# Antibody mutations against a Desulfobacula MarR regulator

The target was a MarR-family DNA-binding transcriptional regulator from Desulfobacula.

Target sequence: MAEKKLLGYMLGKLHRLHLAAVKEKIKPLDIQPGHLPFIATLLDHETPMIQDDIGSHVFIDKSVAARGIDSLEKKGFLNRSINPENRRQKLVELTNMSRNIKQKLFDSLNKASEELLSALSPEEQDRLMDLLDRMLHGALKR

Starting Fv, with heavy (H:) and light (L:) chains each numbered sequentially: VH: QVQLQESGAEVMKPGASVKISCKATGYIFLLYAIEWVKQRPGHGLEWIGEIYIINGKTYYNEKFKGKATFTADTSSNTAYMQLSSLTSEDSAVYYCARRPRNSGYWGQGTTLTVSS VL: DIELTQSPATLSVTPGDSVSLSCRASQSVNDRLHWYQQKSHESPRLLIKYASELVSGIPSRFSGSGSGTDFTLSINSVETEDFGMYFCQQRVGITATFGGGTKLEIK

This is the structural model for those sequences.
């Protein structure tokens, strides 16, 4: 029987390979790969979001997320404002520049994902995504 | 394919509570907010609020605070809206929707009738 | 609260006509104004986002324009499937509001 593989090793290797593919595909867009989750989350919601809610979606330490969002703001990818409904909260939204590159960004991310997924049949890809989804739900219930 | 399936029509008495469900399939439920919208004939559409499934945070239109309560069950990929202390003003069609609200990202609507 | 006023309340037209529907905000919403269509017995669907961005899959006869407080949805050569209700919606912040709607009906 094959030797049992450590999940952490497999996830780490796949993450690094995925990150390398992403970096290559997005080079023309001048976006740091580590900042992509913030942009992607905002594109997926297509509305202003509270900054702390964005952080929850990306599983990044709050202070690291705040610095990443600040960097993206300085580069013109997003804007922040005070939430008039709660002045202790910041609203974050994408600039027109970021929305205008949405299709190119998603095409690049899809191409990067295909480099890893192409080793699997379409049926295996669907099953993998289902299993990953179940793992996320299980881990997040705690 | 993204699909939101709402629970069936409800007939309720004034003063009761009702819980409307919205079952999601075809996407990763945890990663997207669910919104709720009310539509009465002659009153158009009213945004009730939203729930972020990932952290359970809810945001309500001030008009509906105390009336609507959002919850979600991640094991069944289902969002819920409870309406309390029902009156005839609560008779409406209620939609759930996922962002972005493209065609097909809306539930089919749940008709609530409150009558004595 | 930001109020949205849609006009006219009802617009009666013959298929093939070109029409414009108006949405006026009580204060600037910049380009955070979106348009929905609702046909009889159907859920609403998004047509235009951010005042002028046509949603994928929506016919090109639909277009949106405006910024700040004055917004227009245009339908070039109305087709029979276009009859129904049209709503504008703003979302500058967390709370969204809808306009009262314009009914597009056959003359």
């Amino acid at each position: 029987m094959a030797e049992k593989k450590l999940l952490g090793y497999m996830l780490g290797k796949l993450h690094r390979l995925h990150l390398a593919a992403v970096k290559e595909k997005i080079k023309p867009l001048d976006i740091q790969p580590g900042h992509l989750p913030f942009i992607a989350t905002l594109l997926d919601h297509e509305t202003p979001m509270i900054q702390d809610d964005i952080g929850s979606h990306v599983f990044i330490d709050k202070s690291v997320a705040a610095r990443g969002i600040d960097s993206l703001e300085k580069k013109g990818f997003l804007n922040r404002s005070i939430n008039p409904e709660n002045r202790r909260q910041k609203l974050v939204e994408l600039t027109n520049m970021s929305r205008n590159i949405k299709q190119k960004l998603f095409d690049s991310l899809n191409k990067a994902s295909e480099e890893l997924l192409s080793a699997l049949s379409p049926e295996e890809q669907d099953r993998l995504m289902d299993l990953l989804d179940r793992m996320l739900h299980g881990a997040l219930k705690r | 394919q993204v699909q939101l399936q709402e629970s069936g029509a409800e007939v309720m008495k004034p003063g009761a509570s009702v819980k409307i469900s919205c079952k999601a399939t075809g996407y990763i439920f945890l990663l997207y907010a669910i919104e709720w919208v009310k539509q009465r004939p002659g009153h158009g559409l009213e945004w009730i609020g939203e729930i972020y499934i990932i952290n359970g945070k809810t945001y309500y239109n001030e008009k509906f605070k105390g009336k609507a309560t959002f919850t979600a069950d991640t094991s069944s990929n289902t969002a819920y809206m409870q309406l309390s202390s029902l009156t005839s003003e609560d008779s409406a069609v209620y939609y759930c929707a996922r962002r972005p609200r493209n065609s097909g990202y809306w539930g089919q609507g749940t008709t609530l009738t409150v009558s004595s | 609260d930001i109020e949205l006023t849609q006009s006219p309340a009802t617009l009666s037209v013959t298929p093939g006509d070109s029409v414009s529907l108006s949405c006026r905000a009580s204060q600037s919403v910049n380009d955070r104004l979106h348009w929905y269509q609702q046909k009889s017995h159907e859920s609403p669907r998004l047509l235009i986002k951010y005042a002028s961005e046509l949603v994928s899959g929506i016919p090109s006869r639909f277009s949106g324009s405006g910024s700040g407080t004055d917004f227009t949805l245009s339908i070039n050569s109305v087709e029979t499937e276009d009859f129904g209700m049209y709503f504008c919606q703003q979302r500058v912040g967390i709370t969204a509001t809808f306009g009262g709607g314009t009914k597009l009906e056959i003359k």

Everything said here about structures and binding comes from computed predictions, not measurements.

## Trial 1: H:alanine 33 to isoleucine, H:tyrosine 52 to valine, H:asparagine 55 to aspartate

Of the two, the starting template and this variant, the template was by far the better predicted binder. H:Ala33 had grazed target His45, H:Tyr52 had rested against target Met49, Asp53 and His57, and H:Asn55 had hydrogen-bonded to target Asp53 and Ser56. The variant could not be placed reliably; perhaps the new aspartate repelled target Asp53.

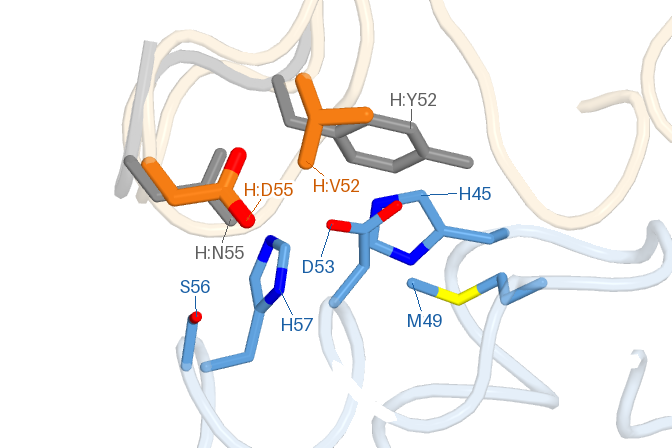
H:tyrosine 52 to valine and H:asparagine 55 to aspartate, overlaid on the template near target Met49, Asp53 and Ser56, with old side chains gray, new ones orange and target residues blue. These views use one predicted model apiece and draw its polar contacts as dashes; some don't hold up in repeat predictions, and the text doesn't count them.

## Trial 2: H:leucine 31 to tyrosine, L:aspartate 31 to serine, L:arginine 91 to tyrosine

Taken together, these mutations appeared to strongly disfavor predicted binding. H:Leu31 had brushed target His45 and His57, L:Asp31 had paired with target Arg99, and L:Arg91 had leaned on target Thr47. Serine could not supply that charge pair, but no dependable structure emerged to apportion blame.

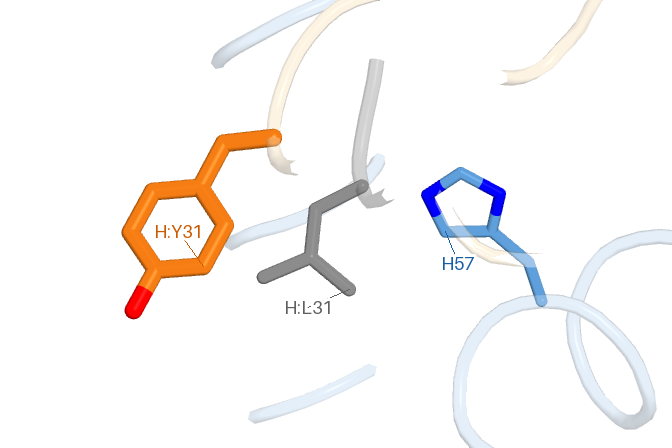
H:leucine 31 to tyrosine beside target His57.

## Trial 3: H:isoleucine 28 to leucine, H:proline 100 to asparagine, L:aspartate 31 to glutamate

Following these mutations, the modelled complex was much less stable. The original residues had met target Asp133, Asp44 and Glu46, and Arg99, respectively. The new arrangement was uncertain, although losing proline may have loosened the third heavy-chain loop.

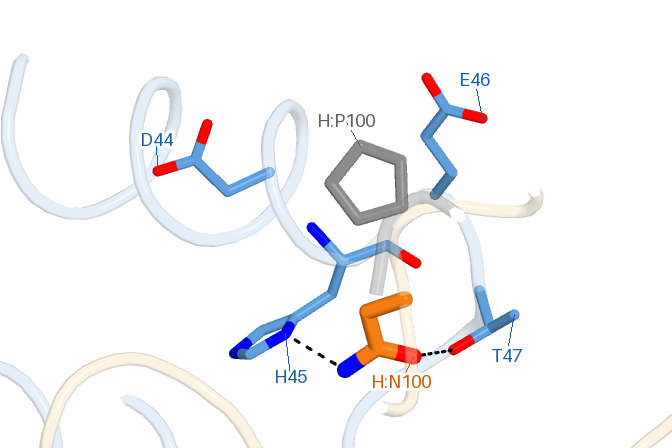
H:proline 100 to asparagine near target Asp44 and Glu46.

## Trial 4: H:leucine 31 to methionine, L:isoleucine 94 to serine

This pair was likely a major setback for predicted binding, leaving no credible docking. H:Leu31 had made only glancing contacts, but L:Ile94 had nestled against target Ile50 and Leu91, a greasy patch that small, polar serine would probably cover poorly.

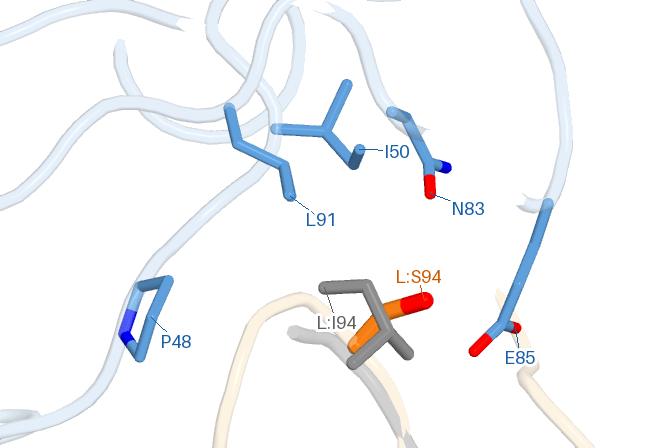
L:isoleucine 94 to serine, overlaid on the template near target Ile50 and Leu91.

## Trial 5: H:isoleucine 28 to lysine, H:tyrosine 59 to lysine, L:arginine 32 to tryptophan

The template was a far better predicted binder than this variant, whose position was unresolved. H:Ile28 had touched target Asp133, H:Tyr59 had covered target Ile50 and hydrogen-bonded to target Asp53, and L:Arg32 had salt-bridged target Glu93. Offering lysines to the aspartates apparently did not compensate.

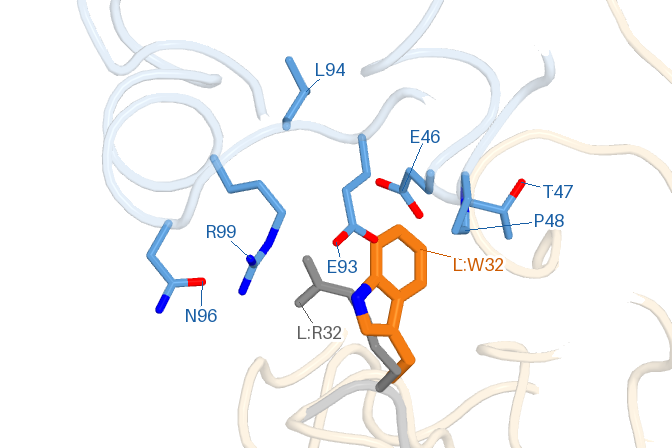
L:arginine 32 to tryptophan, overlaid on the template near target Glu93 and Arg99.

## Trial 6: H:leucine 30 to threonine, L:valine 92 to glycine

As a pair, these appeared to weigh heavily against predicted binding. H:Leu30 had lain against target His137 and Leu140, while L:Val92 had skimmed target Pro48 and Glu93. Without a trustworthy new structure, the contacts could not explain the drop.

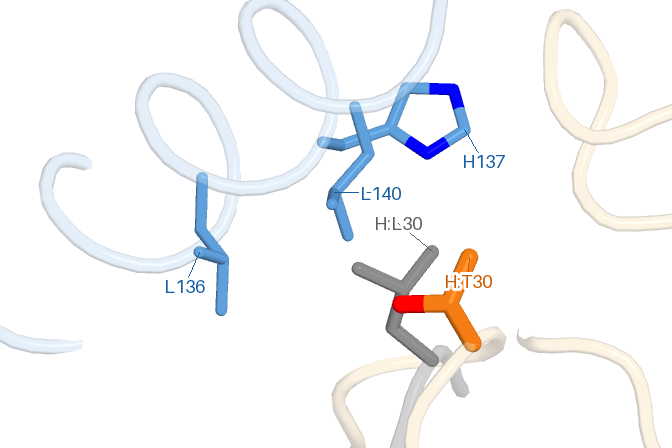
H:leucine 30 to threonine near target His137 and Leu140.

## Trial 7: H:leucine 30 to threonine, H:tyrosine 32 to phenylalanine

With these mutations, the modelled complex was more stable, and it became the template. H:Thr30 only brushed the target helix bearing His137 and Leu140, and H:Phe32 kept tyrosine's contact with target Asp44. The H:Ala33 backbone and L:Arg91 gained hydrogen bonds to target His45 and Thr47, while L:Asp31 lost its salt bridge. Since threonine was tolerated here, the previous drop probably involved L:Gly92.

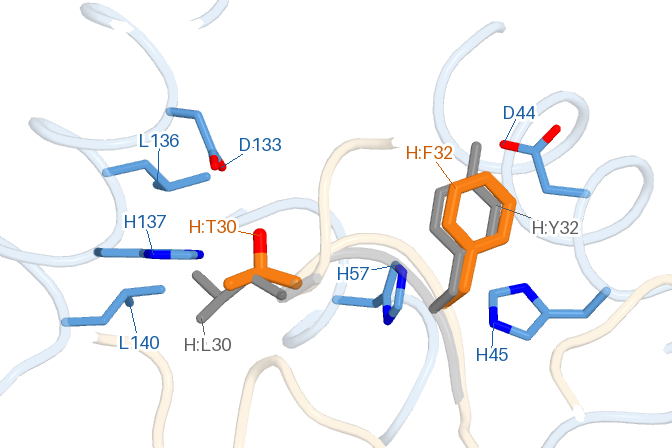
H:leucine 30 to threonine and H:tyrosine 32 to phenylalanine near target Asp44, His137 and Leu140.

## Trial 8: H:phenylalanine 29 to tyrosine, H:leucine 31 to glycine

These were predicted to be a severe setback. H:Phe29 had grazed target Asp133 and His137, and the H:Leu31 backbone had hydrogen-bonded to target His57. Glycine could in principle keep that bond, so altered loop shape was a possible cause, though the variant's structure was unreliable.

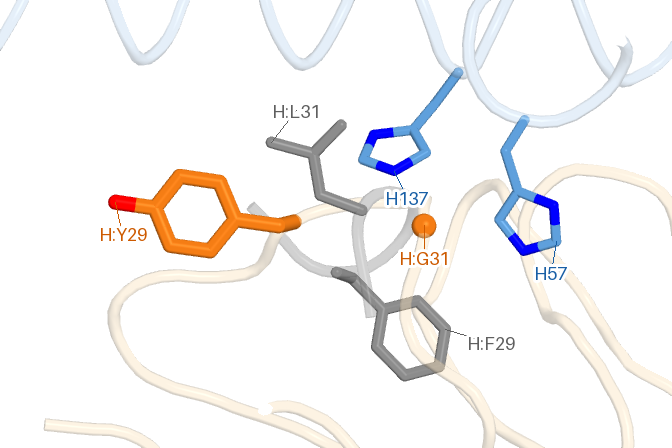
H:phenylalanine 29 to tyrosine and H:leucine 31 to glycine near target His57 and His137.

## Trial 9: L:arginine 32 to tyrosine, L:isoleucine 94 to methionine

Between template and variant, the prediction overwhelmingly preferred the template. Tyrosine could not reproduce arginine's salt bridge to target Glu93, and flexible methionine may have fitted target Ile50 and Leu91 less snugly than branched isoleucine. No convincing placement was found to check either idea.

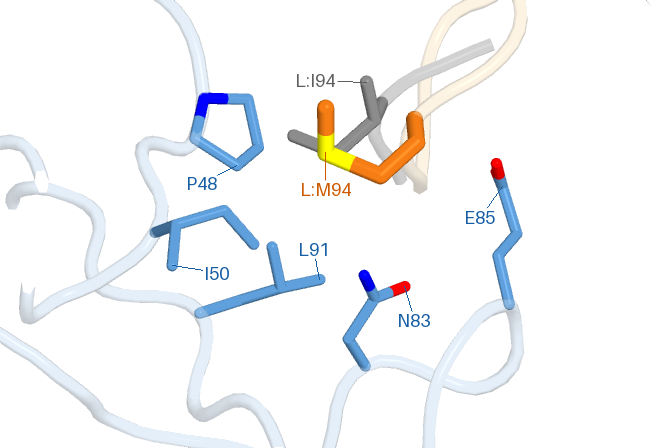
L:isoleucine 94 to methionine, overlaid on the template near target Ile50 and Leu91.

## Trial 10: H:tyrosine 52 to arginine, L:arginine 32 to glycine

Together, these appeared to sharply disfavor modelled binding, and the new contacts were indeterminate. The variant gave up both an aromatic ring against target His45 and Met49 and the charge partner of target Glu93; either could have mattered.

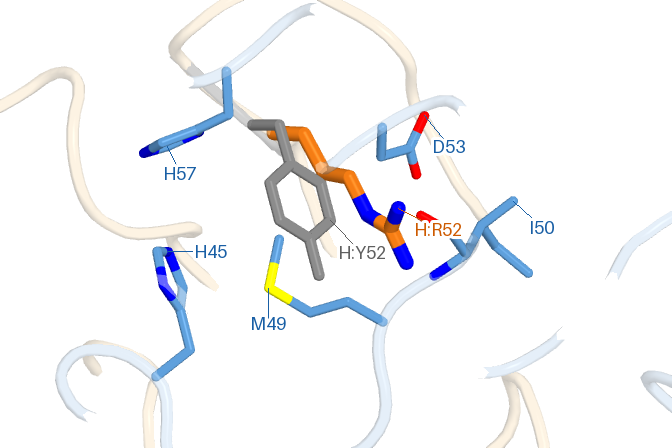
H:tyrosine 52 to arginine, overlaid on the template near target His45 and Met49.

## Trial 11: H:threonine 30 to glycine, H:tyrosine 59 to glutamine

After these mutations, the computed complex was less stable. H:Gly30 retained only a faint touch on target Leu140. H:Gln59 scarcely reached target Ile50 and lacked tyrosine's hydrogen bond to target Asp53, suggesting that the ring and hydroxyl suited this mixed greasy and acidic surface.

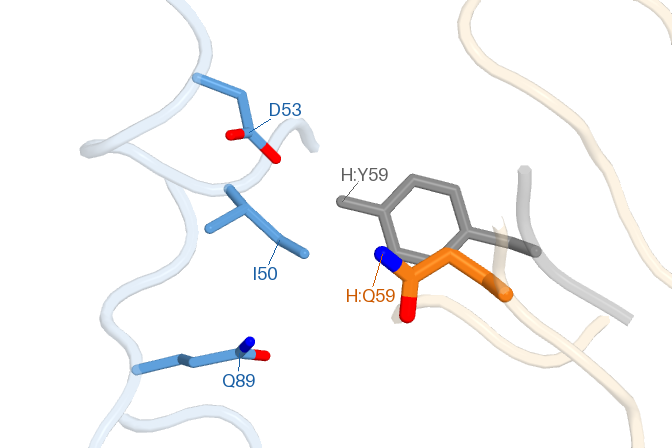
H:tyrosine 59 to glutamine near target Ile50 and Asp53.

## Trial 12: H:lysine 57 to tyrosine, L:arginine 32 to glutamate, L:glycine 93 to glutamate

This trio was likely a large setback for predicted binding. H:Lys57 and L:Arg32 had salt-bridged target Asp53 and Glu93, and L:Gly93 had sat near target Glu85. The variant's fit remained unclear, but removing two cations and adding acids near acids plausibly turned attraction into repulsion.

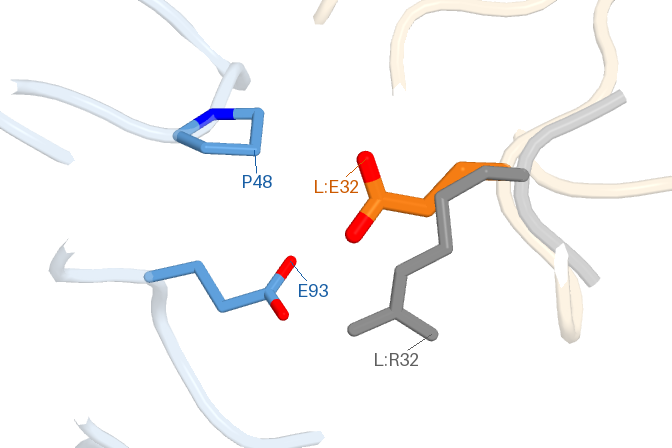
L:arginine 32 to glutamate, overlaid on the template near target Pro48 and Glu93.

## Trial 13: H:threonine 30 to valine, H:arginine 99 to lysine

Of the two designs, the template was much the better predicted binder. H:Thr30 had made only light contacts, and H:Arg99 had pressed against target His45 and Thr47. These conservative swaps yielded no well-defined complex, and the contacts did not reveal why.

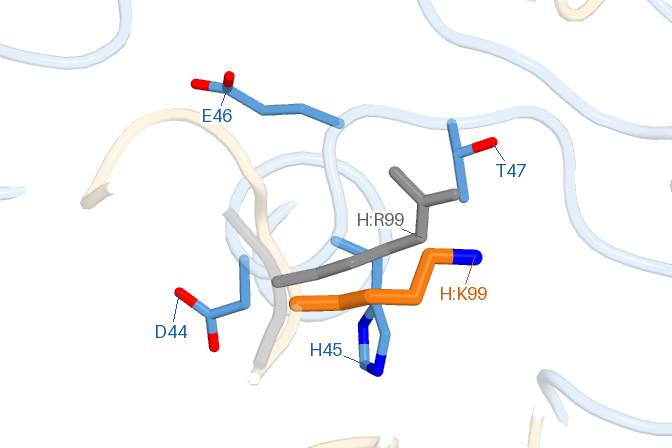
H:arginine 99 to lysine, overlaid on the template near target His45 and Thr47.

## Trial 14: H:alanine 33 to leucine, H:tyrosine 52 to phenylalanine

Taken jointly, these appeared to disfavor predicted binding. H:Phe52 preserved tyrosine's contacts with target His45 and Met49. H:Leu33 pushed against target His45 in place of alanine's backbone hydrogen bond, and H:Arg99 lost touch with that histidine, hinting at crowding. Target Arg99 also switched partners, from L:Glu53 to L:Asp31.

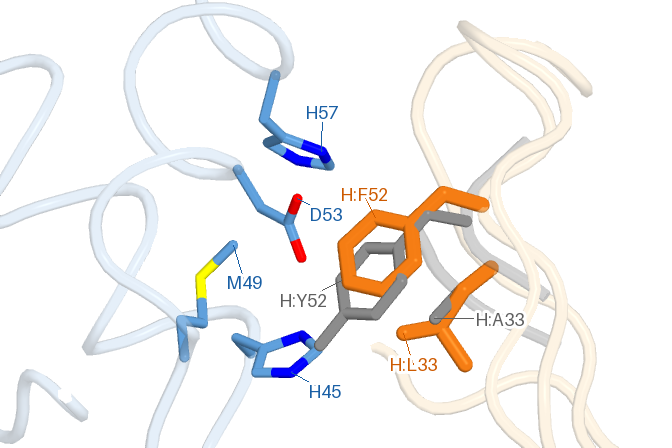
H:alanine 33 to leucine and H:tyrosine 52 to phenylalanine near target His45 and Met49.

## Trial 15: H:arginine 99 to threonine, H:asparagine 102 to leucine

Following these mutations, the modelled complex was far more stable, and it became the template. H:Thr99 kept arginine's contact with target His45 but released Thr47. Where asparagine had made no consistent contact, H:Leu102 lay against target Glu46 and Thr47 and formed a backbone hydrogen bond to Glu46. H:Arg101 gained a backbone-to-backbone bond with target His45. The loop seemed to have settled closer, although neither mutation could be credited alone.

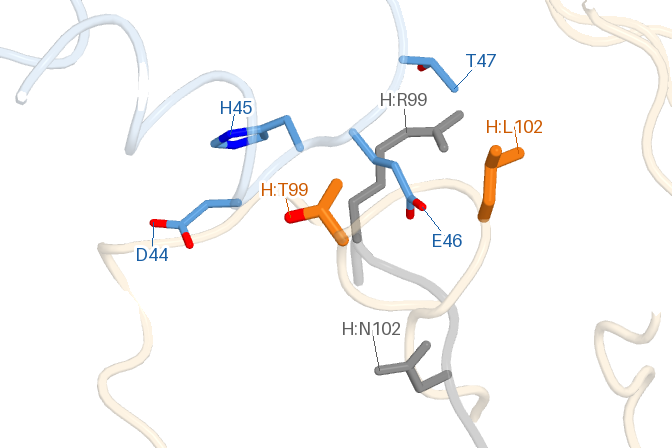
H:arginine 99 to threonine and H:asparagine 102 to leucine near target His45, Glu46 and Thr47.

## Trial 16: H:alanine 33 to serine, H:isoleucine 54 to valine, H:arginine 101 to serine

These were likely an improvement in predicted binding, and were kept. H:Ser33, like alanine, just grazed target His45. H:Val54 held target His57 and Phe59 but let go of Leu140. H:Ser101 retained hydrogen bonds to target His45 and Thr47, though not arginine's bond to Pro48. H:Glu50 newly hydrogen-bonded to target His45, perhaps using the space arginine had vacated.

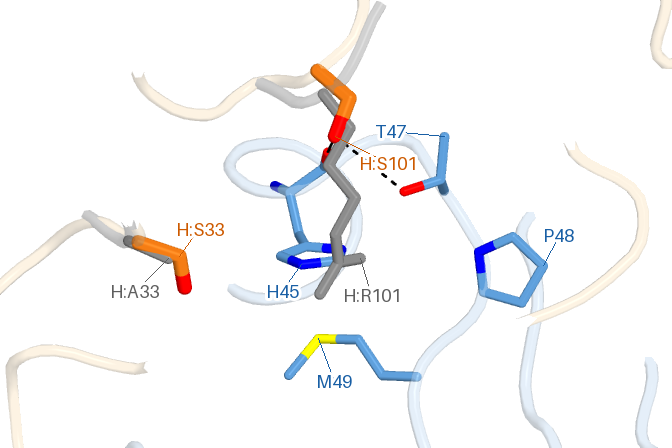
H:arginine 101 to serine and H:alanine 33 to serine near target His45 and Thr47.

## The best design and what the target wanted

The best design combined the mutations of trials 7, 15 and 16. It had a confidently modelled interface and was predicted to bind far better than the start.

Final sequence: VH: QVQLQESGAEVMKPGASVKISCKATGYIFTLFSIEWVKQRPGHGLEWIGEIYIVNGKTYYNEKFKGKATFTADTSSNTAYMQLSSLTSEDSAVYYCARTPSLSGYWGQGTTLTVSS VL: DIELTQSPATLSVTPGDSVSLSCRASQSVNDRLHWYQQKSHESPRLLIKYASELVSGIPSRFSGSGSGTDFTLSINSVETEDFGMYFCQQRVGITATFGGGTKLEIK

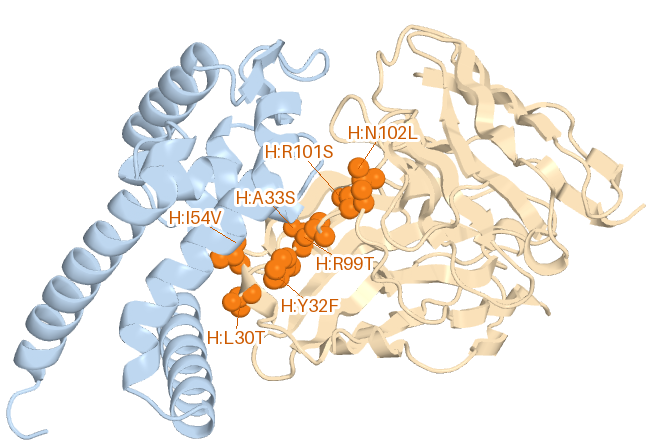
The final complex, with target pale blue, binder pale orange and mutated side chains as orange spheres.

The predictions favored a close fit along target Asp44 to Thr47: compact H:Thr99 and H:Ser101, rigid H:Pro100 and hydrophobic H:Leu102, with backbone hydrogen bonds along the loop. H:Phe32 and a small residue at H:33 flanked it, and H:Glu50 bonded to target His45.

Nearby, they favored aromatic H:Tyr52 and H:Tyr59 over target Met49, Ile50 and Asp53, and branched hydrophobes, H:Val54 against target His57 and Phe59 and L:Ile94 against target Ile50 and Leu91. Opposite charges completed the interface: H:Lys57, L:Arg32, L:Lys49 and L:Glu53 faced target Asp53, Glu93, Glu46 and Arg99, respectively.

The predictions argued against bulk at H:33, acids facing target acids, and replacing H:Tyr52, H:Tyr59, L:Arg32 or L:Ile94. Every trial combined mutations, however, so each single-position preference remained an inference.